The target is a putative bacterial pterin-4-alpha-carbinolamine dehydratase, possibly just one domain of the full protein. The site combines helical residues F6, Q7, L9, E10 and L13, strand residues T20, I21 and E22, and loop residues P3, L4, S5, N23, G24 and G75.

Target sequence: MSPLSFQELESELKQLNGWTIENGKLHRAYQFPSFVEAFGFMSSLALVSEALGHHPEWFNVYNRVTIDLTTHDAGGITSKDIEWARKANQLEQFP

The binder is a nanobody, numbered sequentially along its chain rather than by an antibody convention.

Starting sequence: EVQLVESGGGLVQAGGSLRLSCVASGIDVEKNYIAWYRQPPGNERDWVATIYGSRTEYADSVKGRFTVSRDNAKNTLYLQMNSLEPEDTATYYCWDLNNQIWGQGTLVTVSS

A model of the two together, with the target as the first chain:
């Protein structure tokens, strides 16, 4: 699988509210009202990660979750990273 | 406070060369996805070239003639344009993907 071209990535980012490119990876930082909500979000996305066969690099401190997405064996951002980010955005709509 | 300032445009004869500069402030060119675009007279802006990390990408119309590079110490991007054609006449812009900020542009005119 090849990395997205610049134009493909630009187009996808228009539809991915809150996501940016940081150090060559698709990036987002979340802040939740509580640790339980942050952990619940991560737990739901763990299930998504297994279903997609694609896993993020992520970090959690209390109510904050920082996520970076890349496809290591492709050497860049691929459609798998985009799909994961899209699922993450969909999940934040379900309190 | 993010600013991109292009320079180096001018009038050049077909077959000639020109180097454009894009000086950034408020962001690091090393860590951001920054691209060159151009707007031919009476047309929309078209993507030209991108550099991020160690990767470069070019539009087919400029491949082999244009080279994008970066000087991190000066926080500056460059676009080296060789074998210029009249169809390369345009205002050239830098664009930062994350902040969606354009520079003011620099005009390049290629005469036959």

All structures and outcomes here come from computation, not experiment. Each mutant is made from, and compared with, the template, meaning the best design so far.

The first mutant carries L97F in CDR3, where leucine rests against the target's F6, E10 and L13. It ranks lower. No reliable binding pose emerges, perhaps because a rigid aromatic ring is too bulky beside this helix.

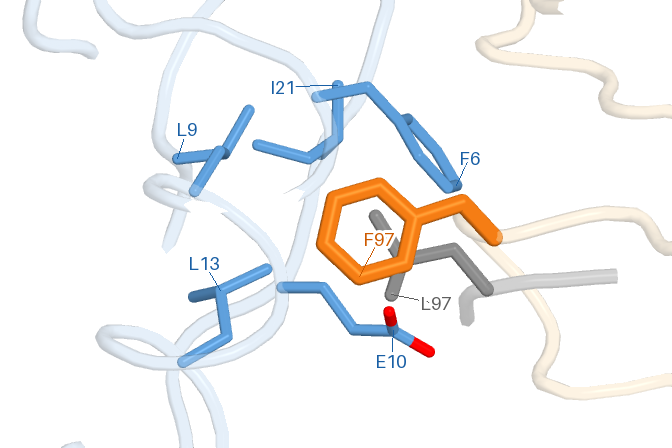
L97F near target F6, L9, E10, L13 and I21, with the old side chain gray, the new one orange and target residues blue. The close-ups each come from a single predicted structure, whose polar contacts are dashed; the description keeps to bonds found in a majority of the models.

N98Y replaces a CDR3 asparagine that lies against target T20 and I21 and hydrogen-bonds to the I21 backbone. Predicted binding is reduced, and the nanobody's placement becomes uncertain. A small amide suits an exposed strand backbone, and tyrosine probably cannot reproduce that geometry.

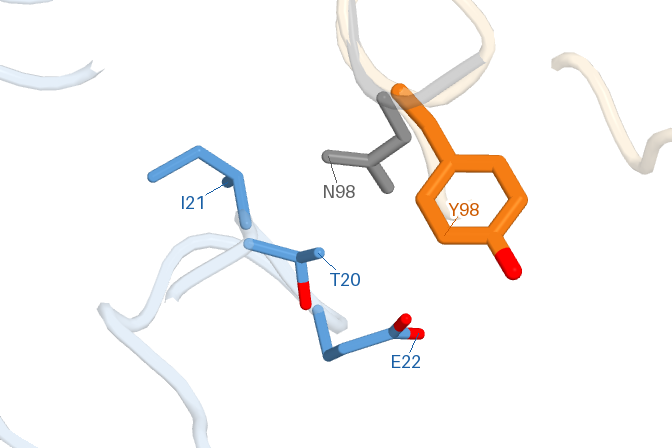
N98Y overlaid on the earlier pose, near target T20, I21 and E22.

In CDR2, Y52 leans on the target's G24. The change Y52E is predicted to be deleterious. The model offers no trustworthy complex, but glycine has no side chain to pair with a charge, so glutamate may lose water without compensation.

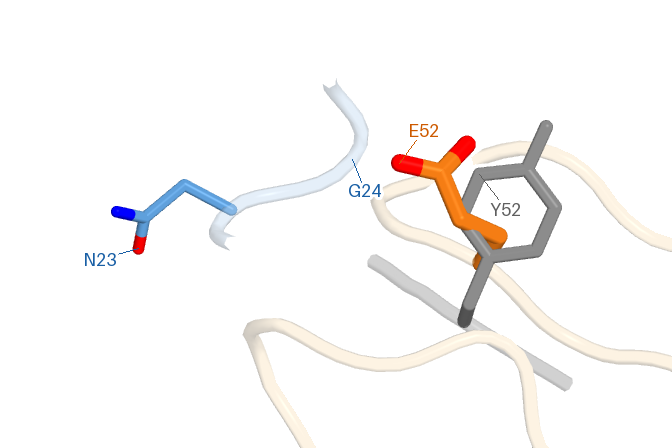
Y52E beside target N23 and G24.

K31R alters a CDR1 lysine that only grazes target I21 and N23. Predicted binding is essentially unchanged. Arginine forms a hydrogen bond to N23, possibly worth little because water can satisfy the same groups. The template keeps lysine.

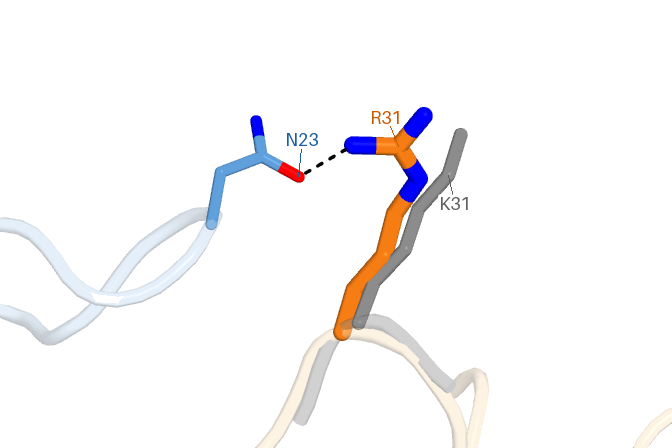
K31R beside target N23.

E57 in CDR2 sits against target S5 and hydrogen-bonds to the backbone of F6. With E57Y, the mutant ranks worse and has no dependable pose. Backbone NH groups near the start of a helix welcome a carboxylate, which tyrosine probably replaces poorly.

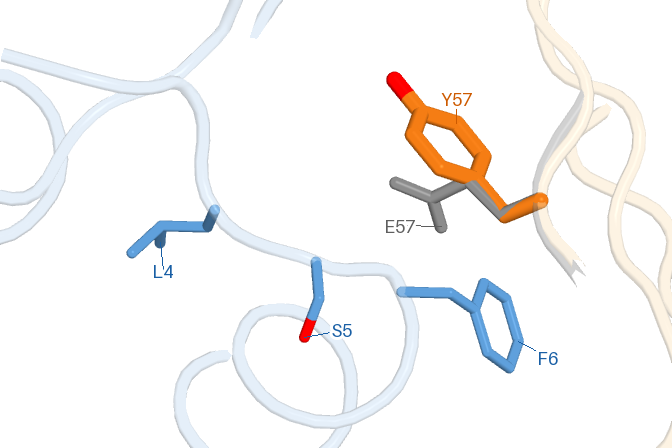
E57Y overlaid on the earlier pose, near target L4, S5 and F6.

R55M changes a CDR2 arginine that contacts target P3 and hydrogen-bonds to the G75 backbone. This mutant ranks lower, with its docking unresolved. Methionine is long but cannot donate a side-chain hydrogen bond, which may explain the loss.

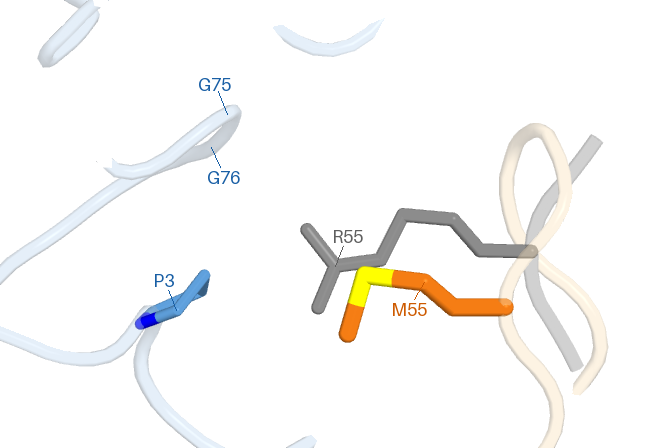
R55M near target P3, G75 and G76.

The next mutant combines K31R, Y52K and N98D, replacing residues that respectively brush target I21 and N23, rest on G24, and engage T20 and I21. Predicted binding is reduced, and no clear pose is found. K31R alone was neutral, so suspicion falls on the other two changes, which cannot be separated here.

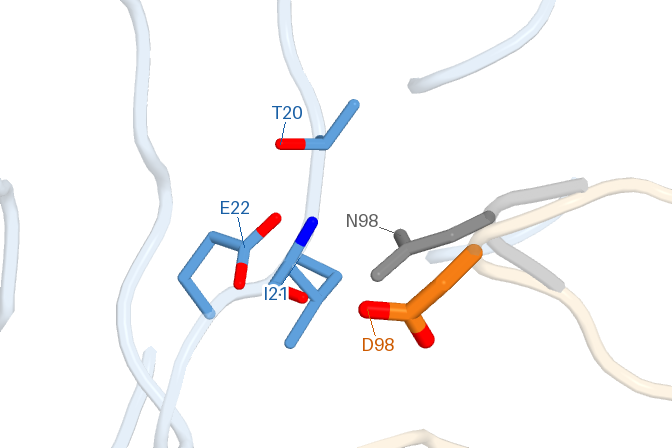
N98D overlaid on the earlier pose, near target T20, I21 and E22.

I34M in CDR1 and S54G in CDR2 alter residues without consistent target contacts, and come with L97F at the leucine touching target F6, E10 and L13. The combination ranks worse and cannot be placed reliably. L97F was already unfavorable alone, so little is learned about its companions.

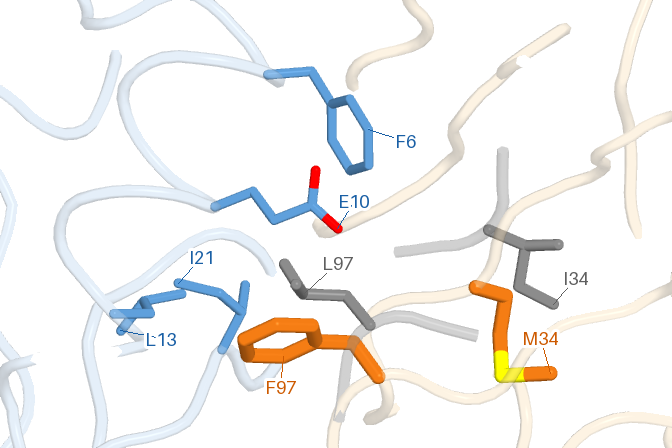
L97F and I34M, with target F6, E10, L13 and I21.

Y52M again replaces the tyrosine lying on target G24. Predicted binding is improved, and this mutant becomes the template. Methionine reaches target F6, while the binder's Y33 picks up G24 and its R55 hydrogen-bonds to the L4 backbone. A flexible, uncharged side chain seems to fit this hydrophobic patch better than tyrosine or glutamate.

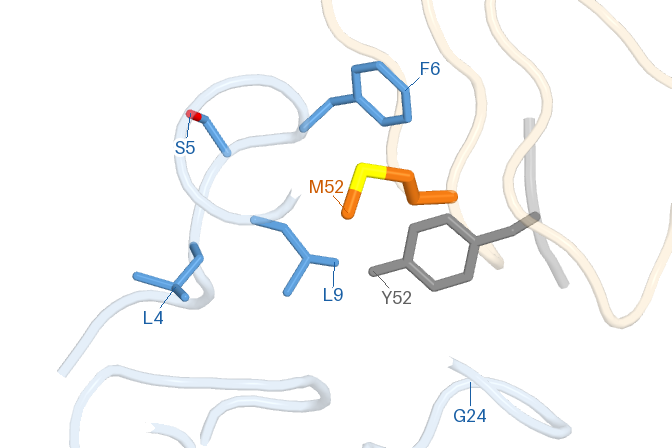
Y52M near target L4, S5, F6, L9 and G24.

Y33A removes a CDR1 ring that touches target F6, L9, I21 and G24. The mutant ranks far higher, so A33 joins M52 in the template. Alanine retains only I21, and the binder's M52 shifts from F6 to L9. The tyrosine may have been crowding the interface: a residue with many contacts is not necessarily a good fit.

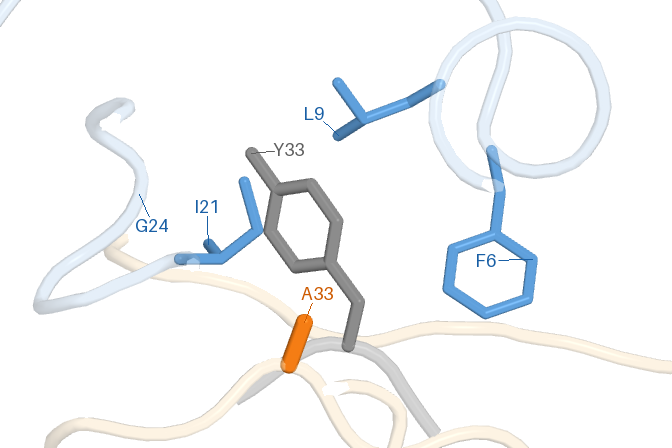
Y33A near target F6, L9, I21 and G24.

The binder's K31 now shares a backbone-to-backbone hydrogen bond with target N23. K31H is predicted to be neutral and is not adopted. Histidine preserves that bond and adds packing and further hydrogen bonding with N23, yet these extras apparently contribute little.

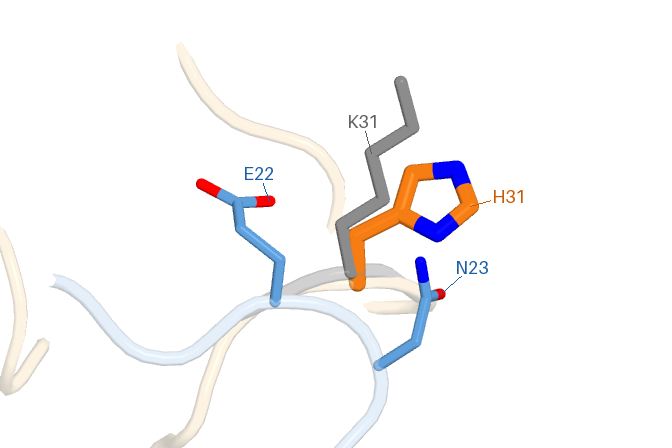
K31H beside target E22 and N23.

G53R, R55W and L97I come together. In the template, CDR2's G53 skims target N23 and G24, R55 touches P3 and bonds to the L4 backbone, and L97 meets F6, E10 and L13. The mutant ranks far worse, leaving no credible pose. Added bulk in CDR2 is a plausible cause, though no change is isolated.

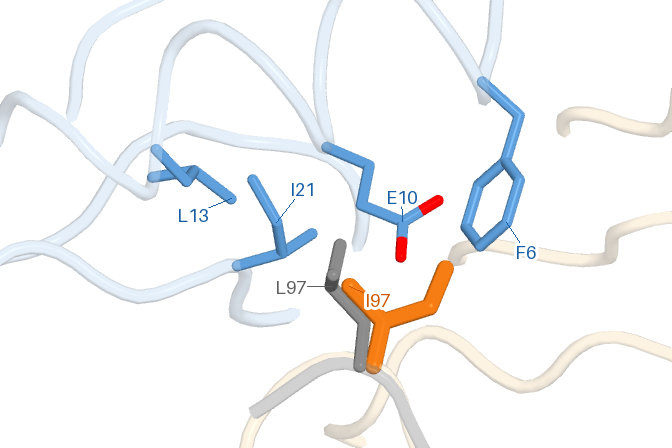
L97I overlaid on the earlier pose, near target F6, E10, L13 and I21.

L97E puts an acid in place of the leucine against target F6, E10 and L13. It ranks lower. Glutamate keeps those neighbors but brings its negative charge close to E10, so repulsion is the likely cost. The binder's N98 also loses its packing against I21, although M52 and E57 gain contact with F6.

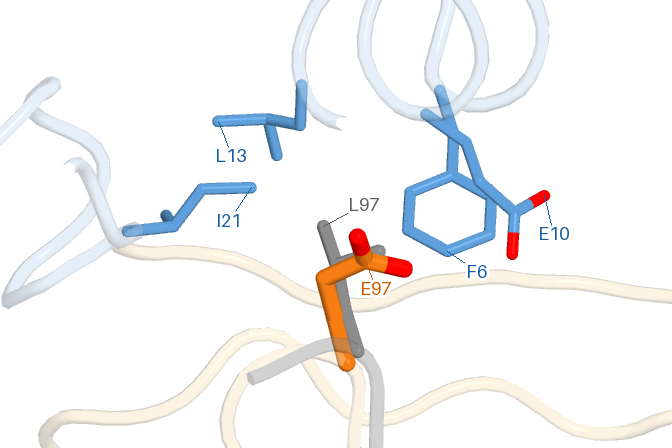
L97E near target F6, E10, L13 and I21.

With R55Y, the arginine contacting target P3 and bonding to the L4 backbone becomes aromatic. The change is predicted to be deleterious. Tyrosine makes only glancing contact with L4; like methionine, it seems a poor substitute for arginine's reach and hydrogen-bond donors.

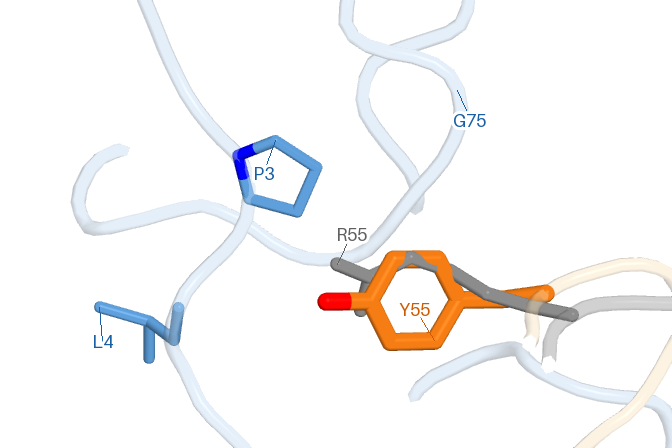
R55Y near target P3, L4 and G75.

A33D replaces the alanine nestled against target I21. Predicted binding is greatly reduced, and the model cannot settle on a pose. Aspartate is fairly small, but burying its charge on a hydrophobic surface is probably expensive.

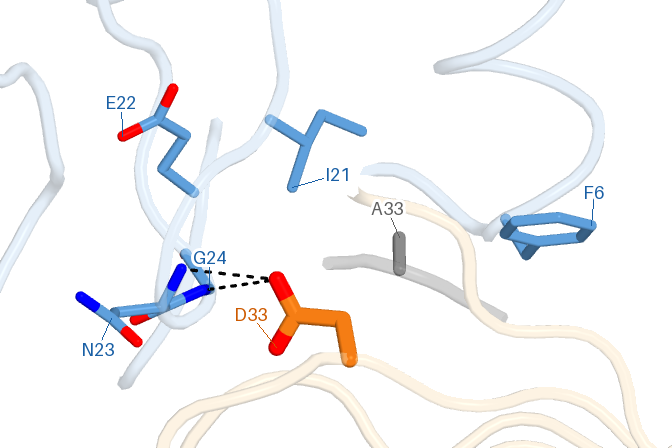
A33D near target F6, I21, E22, N23 and G24.

Another mutant combines K31R, N32D and L97V. Beforehand, K31 bonds through its backbone to target N23, CDR1's N32 grazes I21, and L97 touches F6, E10 and L13. It ranks better, and all three changes enter the template. R31 keeps the backbone bond and lies against the oppositely charged E22, D32 still only grazes I21, and V97 contacts just F6. Elsewhere in the binder, E57 gains packing on F6, and W95 trades its F6 contact for a hydrogen bond to E10. The smaller valine may allow this adjustment, but no single change can take the credit.

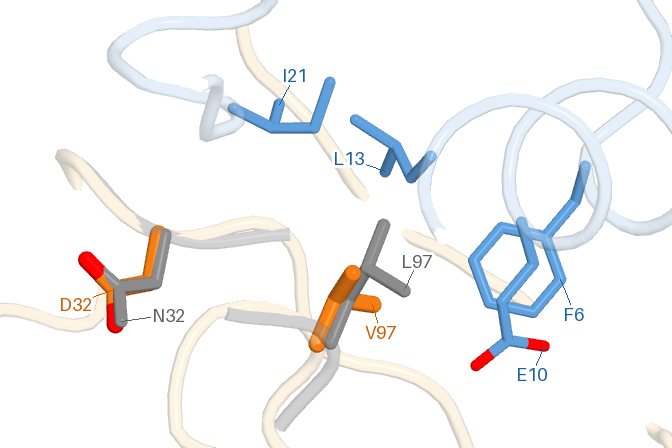
L97V and N32D, with target F6, E10, L13 and I21.

E57G strips away the side chain that rests on target S5 and F6 and bonds to the F6 backbone. The mutant ranks much lower. Glycine holds no lasting contact with the target. Together with E57Y, this suggests that the carboxylate anchors the binder at the start of the helix.

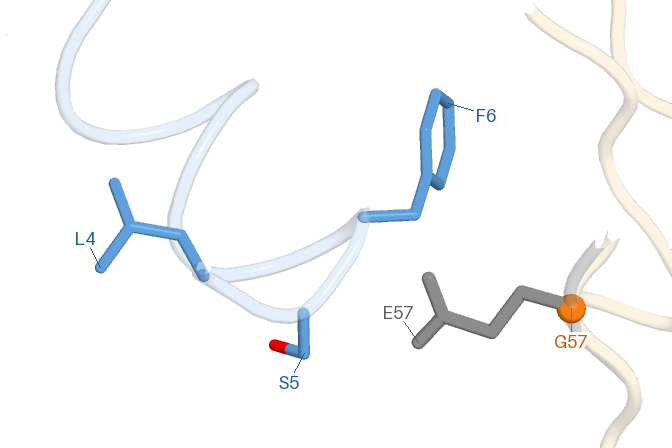
E57G near target L4, S5 and F6.

R31G, G53Q and W95I replace, respectively, the arginine on target E22 and N23, the glycine skimming N23 and G24, and the CDR3 tryptophan bonded to E10. Together they are predicted to be strongly deleterious. G31 keeps the backbone bond but loses E22, and Q53 meets N23. I95 has no stable target contact, and the binder's Y37 slips off F6. Losing the tryptophan's bond may matter, though the changes are confounded.

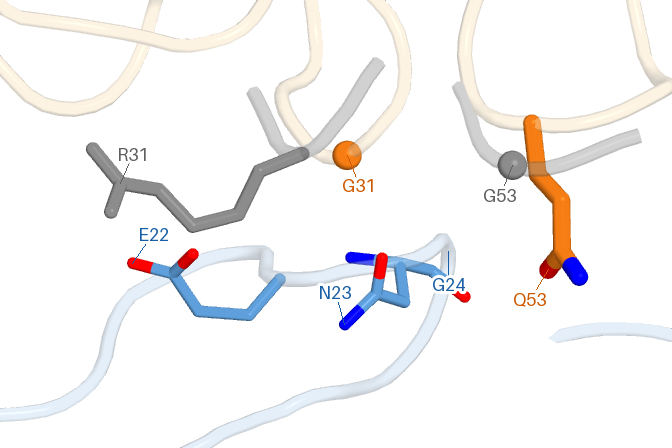
R31G and G53Q near target E22, N23 and G24.

G53F, R55D and N98D alter the glycine near target N23 and G24, the arginine on P3, and the asparagine that touches T20 and I21 and bonds to the I21 backbone. Predicted binding falls sharply, with no convincing pose. Crowding at 53, charge reversal at 55 and loss of the amide donor at 98 could each contribute.

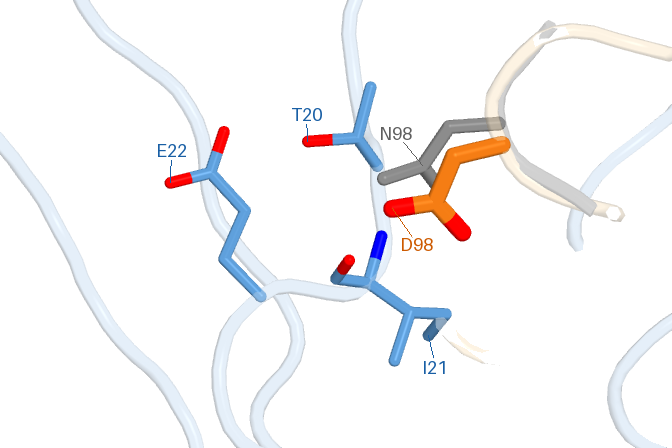
N98D overlaid on the earlier pose, near target T20, I21 and E22.

The best design overall carries K31R, N32D, Y33A, Y52M and L97V. It ranks far higher than the starting nanobody, and its interface is predicted with confidence.

Final sequence: EVQLVESGGGLVQAGGSLRLSCVASGIDVERDAIAWYRQPPGNERDWVATIMGSRTEYADSVKGRFTVSRDNAKNTLYLQMNSLEPEDTATYYCWDVNNQIWGQGTLVTVSS

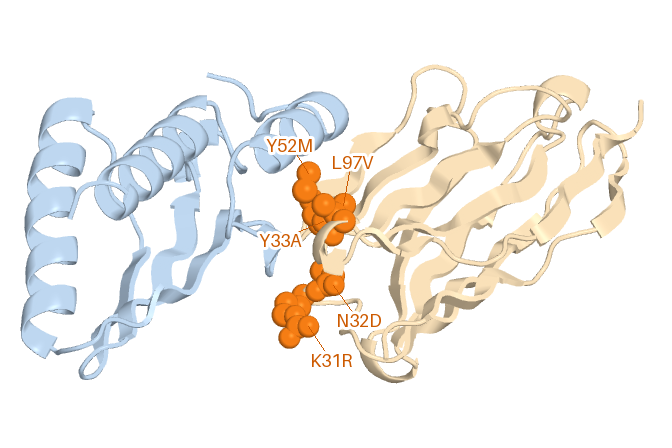
The final complex, with the target pale blue, the binder pale orange and side chains that differ from the start as orange spheres.

The predictions favor a binder that encloses the target's hydrophobic F6, L9 and I21 without crowding them. Binder residues A35, T50, V97 and the framework's Y37 and W47 surround F6. Position 33 does best with a small nonpolar side chain against I21, and position 52 with flexible methionine across L9 and I21. A compact aliphatic residue appears to suit 97.

Around that core, the predictions favor specific polar partners: binder E57 for the target's F6 backbone, N98 for the I21 backbone, Y37 and W95 for E10, and arginine at 55 beside P3. Position 31 bonds to N23 through its backbone and tolerates lysine, arginine or histidine. Avoid acids at binder positions 33, 52 and 97, and the aromatic rings tried at 33, 52, 55, 57, 97 and 98. Glycine is the cautious choice at 53, although larger residues there appear only alongside other changes.